Sequence changes in a minibinder against a VapC family toxin

A lone tryptophan lies at one edge of a mostly helical site on the target, a VapC family toxin from a type II toxin-antitoxin system of Bacillota. A 68-residue minibinder faces this site with three strands and several loops. All structures and outcomes here are computed predictions, not measurements.

Target sequence: MRYMLDTNMCIYAQKNNTNVINAIKEHWQEGLCISSITLAELEYGVQASVNVNKNTIALAKFLTIVDVLPFDDGAAIEYGKICADLRKKVHR

Starting binder: QSLRRRLRLRGYDAYYVRLRGFVFLQVFAKNSLDVVAFVMLPIDADASEREVDELLYRELERRYGIRR

This is the structural model for those sequences.
Amino acid sequence: MRYMLDTNMCIYAQKNNTNVINAIKEHWQEGLCISSITLAELEYGVQASVNVNKNTIALAKFLTIVDVLPFDDGAAIEYGKICADLRKKVHR
Amino acid sequence: QSLRRRLRLRGYDAYYVRLRGFVFLQVFAKNSLDVVAFVMLPIDADASEREVDELLYRELERRYGIRR
Repeated sequence: MRYMLDTNMCIYAQKNNTNVINAIKEHWQEGLCISSITLAELEYGVQASVNVNKNTIALAKFLTIVDVLPFDDGAAIEYGKICADLRKKVHR
Repeated sequence: QSLRRRLRLRGYDAYYVRLRGFVFLQVFAKNSLDVVAFVMLPIDADASEREVDELLYRELERRYGIRR
């Protein structure tokens, strides 16, 4: 079972937020993933940021430990299932 | 990947991504998220996996003393 991160969790992970890091450590061996939509949002955030170079490095480090799910019919179905299962939100 | 397999035999988990004309490698202690090395190198868009592995090994040895 894969553990899916949304955009906010990814941002907080890159900033070493304690709660998100602990959630990642708890679920890491299950496999971490993000959608291609989340990736696009993260890339936009880097390009819009004050320090693009620093934030590119931070994003790249994060991407080494997550799988990016391709956007297709199967990914859309899986995204729907994961979102339904993730009704319990990670608290800040 | 040949680099990942060889490093795993030596007690490391290694992962890399290509982004914006660079390769970014993180090397962890086996079965953990404890980072022991980080490498960032420019690469050609058409570089093969073997070429990338070679560049990464050279840099790992130079900066961290991690041999093949």

Each trial alters the best design so far, called the reference, which at first is the starting binder.

Trial 1 puts threonine in place of the binder's Ser32, and predicted binding after the change is weaker. This loop serine only grazes target Trp28, and the variant has no reliable bound position, so the contacts do not explain the loss.

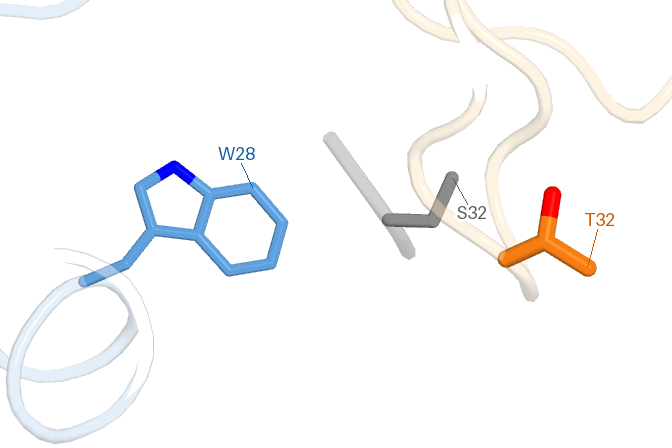
Threonine in place of Ser32 near target Trp28, overlaid on the reference pose, with the old side chain gray, the new one orange and the target blue. Throughout, dashed lines are the polar contacts of just the one model drawn; the description keeps to bonds found in a majority of the models.

Trial 2 combines asparagine in place of Ser2, threonine in place of Ser32 and valine in place of Ile43. Compared with the reference, the set is predicted to reduce affinity. Neither Ser2 nor Ile43 steadily touches the target. The threonine is unfavorable alone, so the other two changes cannot be judged.

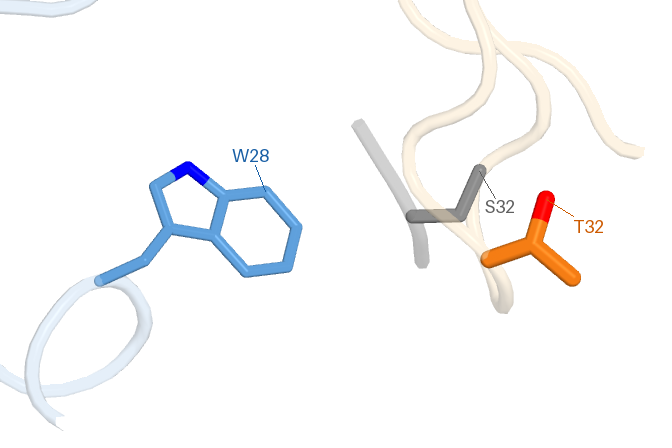
Threonine in place of Ser32 beside target Trp28, overlaid on the reference pose.

Trial 3 introduces phenylalanine in place of Tyr16, alanine in place of Arg20 and glutamine in place of Phe38. Of the two designs, the better predicted binder is the reference. There, Arg20 forms a salt bridge with target Glu43, and Phe38 lies against target Ile57 and Lys61. Alanine has no charge and glutamine no ring, and either loss could matter.

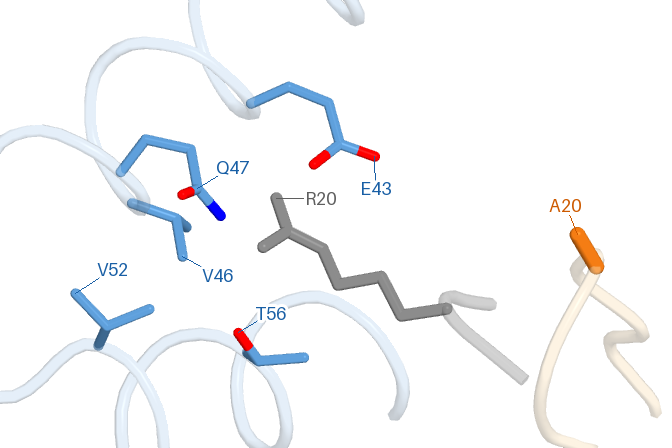
Alanine in place of Arg20 near target Glu43 and Thr56, overlaid on the reference pose.

In trial 4, tryptophan in place of Tyr15 with proline in place of Met40 makes modelled binding weaker. Tyr15 rests on target Thr64, and Met40 on target Ile57. Tryptophan may be too bulky, or proline, which lacks a backbone amide hydrogen, may disturb the third strand.

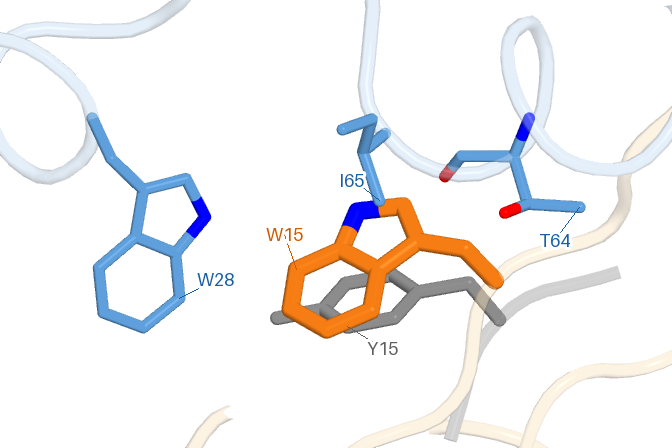
Tryptophan in place of Tyr15 near target Trp28, Thr64 and Ile65, overlaid on the reference pose.

Trial 5 tests histidine in place of Tyr15, tyrosine in place of Asn31 and isoleucine in place of Leu33. The predicted result is poorer binding. Leu33 leans on target Trp28, which Asn31 just brushes. Added bulk and altered branching may fit poorly there, although the smaller ring facing target Thr64 could equally be responsible.

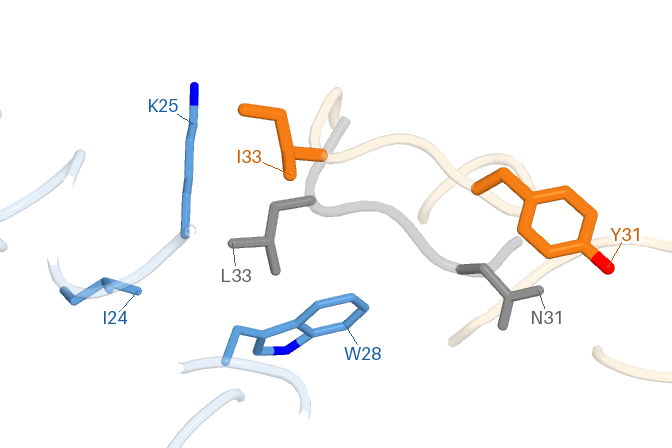
Isoleucine in place of Leu33 and tyrosine in place of Asn31 near target Lys25 and Trp28, overlaid on the reference pose.

Trial 6 uses phenylalanine in place of Tyr16, lysine in place of Arg20 and tyrosine in place of Phe28. Binding after these changes is expected to be weaker. Lysine keeps the charge but has less reach toward target Glu43, while tyrosine adds a hydroxyl to a ring that meets nonpolar target Ile65. Either could contribute.

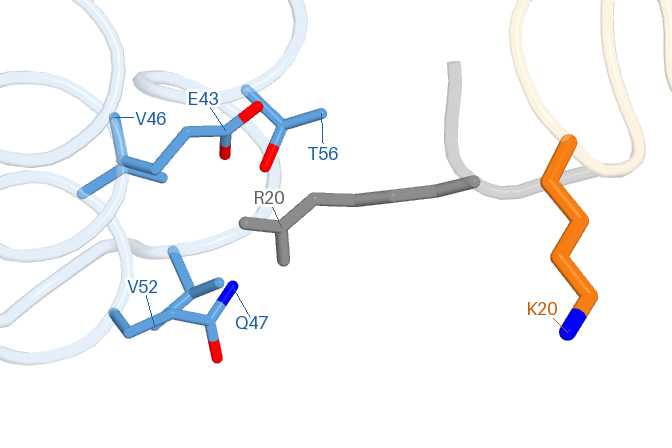
Lysine in place of Arg20 near target Glu43 and Thr56, overlaid on the reference pose.

In trial 7, leucine in place of Ser32 is predicted to reduce affinity relative to the reference. Both larger residues tried here fare worse. Since serine hardly reaches target Trp28, the loop itself may prefer a small side chain.

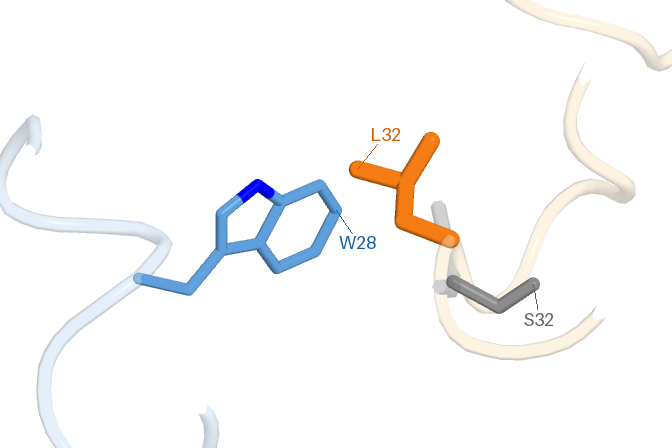
Leucine in place of Ser32 beside target Trp28, overlaid on the reference pose.

Trial 8 pairs leucine in place of Tyr15 with glutamate in place of Phe38. Between reference and variant, the prediction favors the reference. The changes remove aromatic rings from target Thr64, Ile57 and Lys61. Glutamate could in principle pair with that lysine, but a charge beside the isoleucine may be costly.

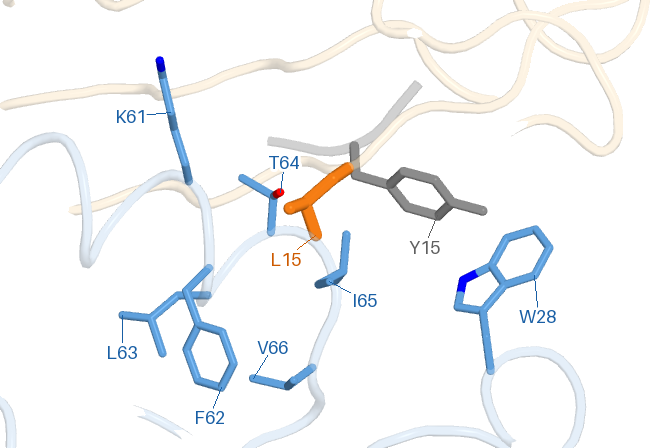
Leucine in place of Tyr15 near target Thr64 and its neighbors, overlaid on the reference pose.

In trial 9, proline in place of Val17 makes computed binding weaker. Valine sits in the first strand against target Ala60, Leu63 and Thr64. Its branched side chain suits both a strand and this largely nonpolar patch, whereas proline probably distorts the backbone.

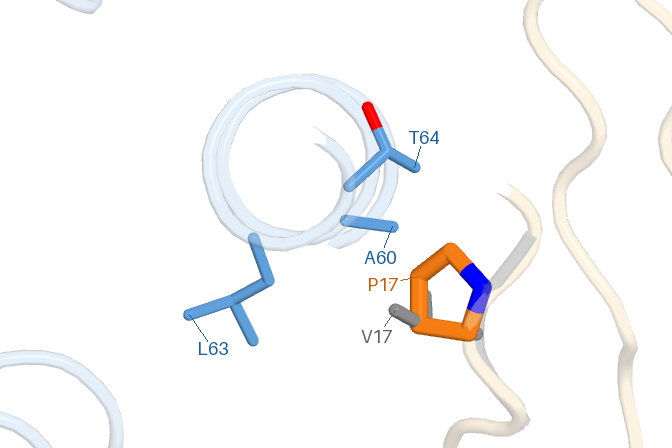
Proline in place of Val17 near target Ala60, Leu63 and Thr64, overlaid on the reference pose.

Trial 10 brings isoleucine in place of both Gln26 and Phe28, and valine in place of Leu33. The net prediction is poorer binding. Gln26 hydrogen bonds to target Thr64 and the backbone of target Lys61, which an isoleucine side chain cannot do. The other changes shrink the groups facing target Ile65 and Trp28, so the cause remains open.

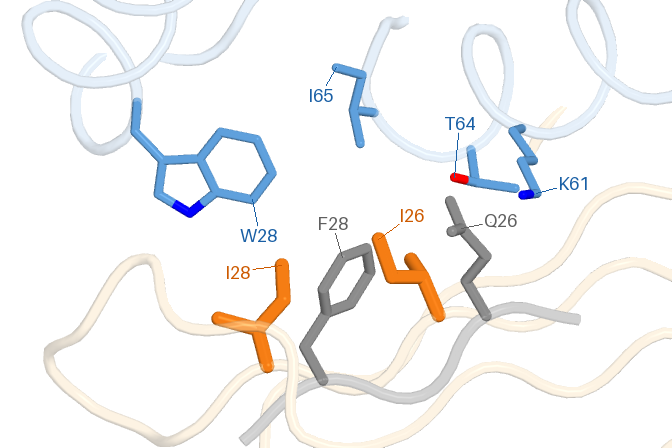
Isoleucine in place of Gln26 and Phe28, with target Trp28, Lys61, Thr64 and Ile65.

Trial 11, still made on the starting binder, puts glutamine in place of Met40. Predicted binding after the change is far stronger, and the variant becomes the reference. Methionine presses against target Ile57, whereas glutamine scarcely meets it, and binder Leu19 gains a contact with target Leu59. A polar residue here may let the strands settle differently, but these modest shifts do not fully explain so large a gain.

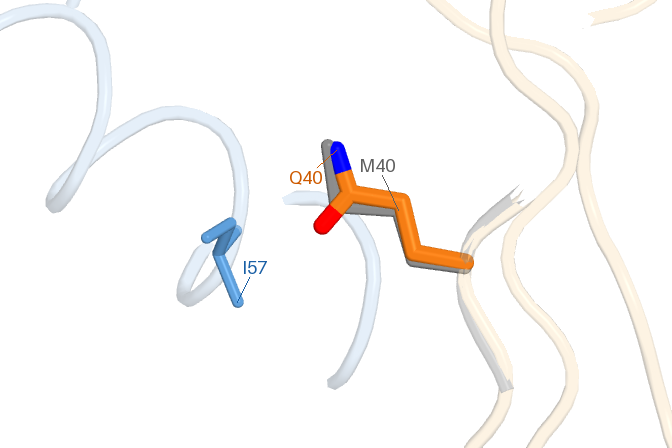
Glutamine in place of Met40 beside target Ile57.

Trial 12 combines tyrosine in place of Asp13, glutamine in place of Tyr15 and lysine in place of Phe24. Against the new reference, the set is predicted to reduce affinity sharply. Asp13 has no stable contact, but Tyr15 covers target Thr64, and Phe24 covers target Ile57 and Ala60. Losing both rings and placing a charge on nonpolar surface are plausible causes.

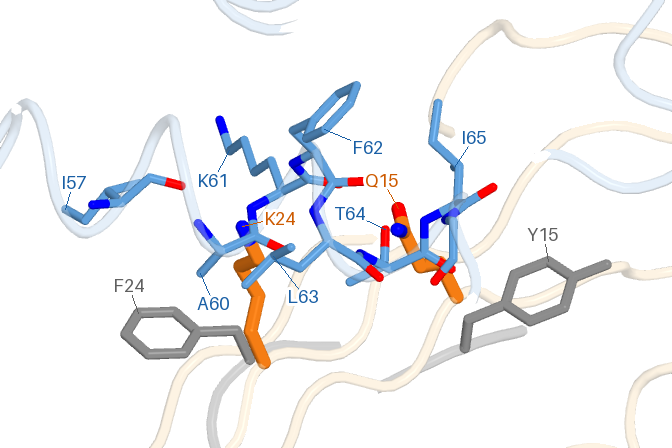
Lysine in place of Phe24 and glutamine in place of Tyr15 near target Ile57, Ala60 and Thr64, overlaid on the reference pose.

Trial 13 has leucine in place of Tyr16 and serine in place of Val17. Of the two designs, the reference is by far the better predicted binder. Tyr16 only skims target Thr64, while Val17 fits against target Ala60, Leu63 and Thr64. Small, polar serine probably fills that space poorly, though the leucine may contribute too.

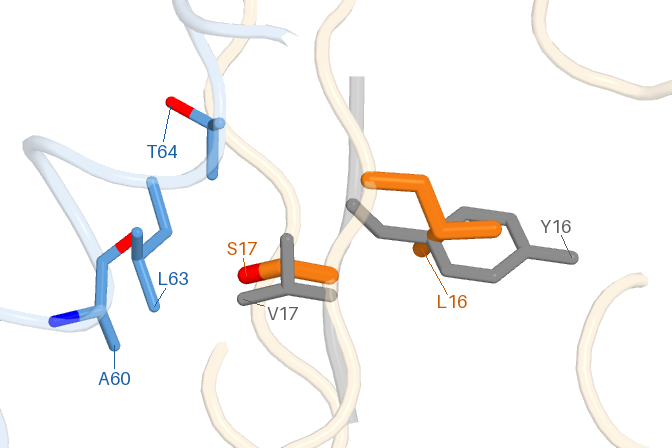
Serine in place of Val17 and leucine in place of Tyr16 near target Ala60, Leu63 and Thr64, overlaid on the reference pose.

In trial 14, threonine in place of Phe28 with tryptophan in place of Phe38 makes modelled binding much weaker. Threonine may fall short of target Ile65, and tryptophan may crowd target Ile57 and Lys61. The variant's placement is too uncertain to confirm either.

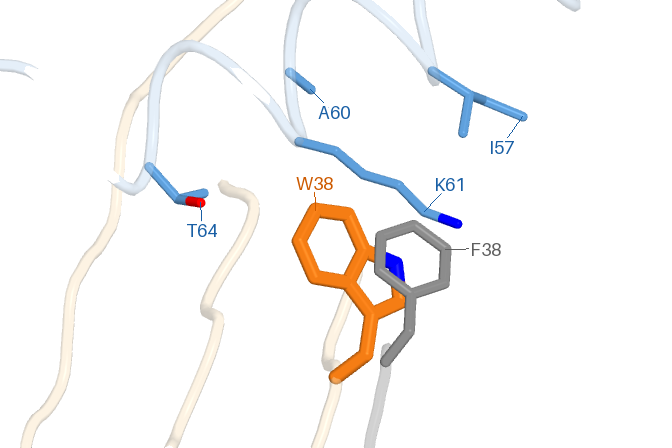
Tryptophan in place of Phe38, with target Ile57, Ala60, Lys61 and Thr64.

Trial 15 tests phenylalanine in place of Arg20, and the predicted result is much poorer binding. In the current reference, this loop arginine lies against target Gln47 and hydrogen bonds to it. A phenyl ring cannot make that bond, which suggests that the position needs a flexible, polar side chain.

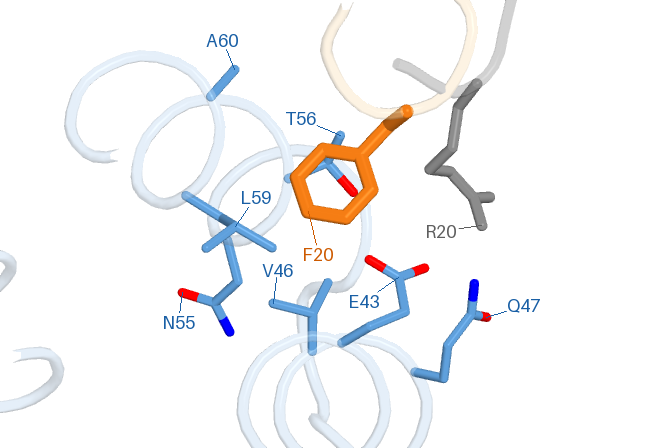
Phenylalanine in place of Arg20 near target Glu43, Gln47 and Thr56, overlaid on the reference pose.

Trial 16 pairs asparagine in place of Ser2 with leucine in place of Phe24. Computed binding after these changes is stronger, and both are carried forward. Where serine has no lasting contact, Asn2 hydrogen bonds to target Asp67 and the backbone of target Val68. Binder Leu3 now meets target Leu39 and Val68, and binder Arg4 bonds to the backbone of target Thr64.

Leu24 keeps target Ala60 but trades Ile57 for Lys61, while binder Leu19 and Phe38 lose target Leu59 and Ile57, respectively. The newly engaged N-terminus may outweigh these losses, although neither change is tested alone.

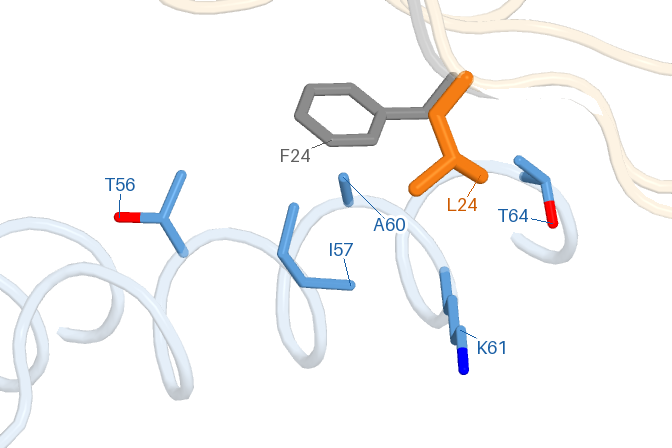
Leucine in place of Phe24, with target Ile57, Ala60 and Lys61.

Trial 17 introduces methionine in place of Leu3, phenylalanine in place of Leu24 and glycine in place of Asn31. Compared with the reference, the set is predicted to enhance affinity, and it is kept. Met3 retains target Leu39 and Val68, and Gly31, like the asparagine, only grazes target Trp28 and Gln29. The restored Phe24 again spans target Ile57 and Ala60. Binder Leu19 gains target Thr56 and Leu59, while binder Phe22 loses target Thr56, Ile57 and Ala60. The ring at position 24 may cover this nonpolar surface better than leucine, but its share of the gain is unknown.

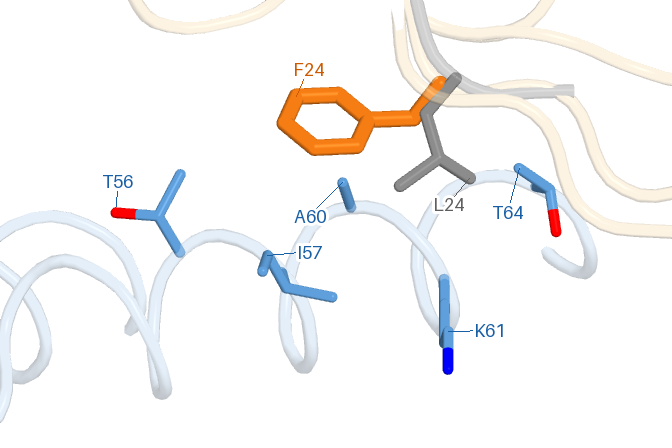
Phenylalanine in place of Leu24, with target Thr56, Ile57 and Ala60.

The design from trial 17 is the best overall and is predicted to bind far more strongly than the starting binder. It differs from the start by Asn2, Met3, Gly31 and Gln40.

Final binder: QNMRRRLRLRGYDAYYVRLRGFVFLQVFAKGSLDVVAFVQLPIDADASEREVDELLYRELERRYGIRR

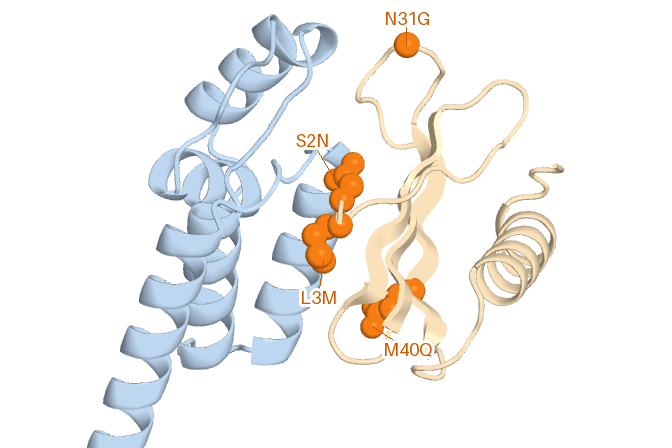
The final complex, with the target pale blue, the binder pale orange and side chains that differ from the start as orange spheres.

The predictions favor a binder that lays nonpolar side chains along the target helix from Thr56 to Ile65. Binder Val17 and Leu19 supply aliphatic groups, Tyr15, Phe24, Phe28 and Phe38 supply rings, and Gln26 adds hydrogen bonds among them. At the margins, Leu33 rests on target Lys25 and Trp28, and Arg20 offers a long hydrogen bond donor, finally paired with target Thr56. Glutamine is strongly preferred to methionine at binder position 40. The best models also engage the binder's N-terminus, with Asn2 hydrogen bonding to target Asp67, Arg4 forming a salt bridge to it, and a nonpolar residue at position 3 against target Leu39 and Val68.

On the evidence of single changes to the binder, the predictions disfavor proline at position 17, phenylalanine at 20, and threonine or leucine at 32. Less certainly, because the changes come in groups, they also disfavor replacing Val17 or the interface rings with polar or charged residues, and giving up the hydrogen bonds of Gln26.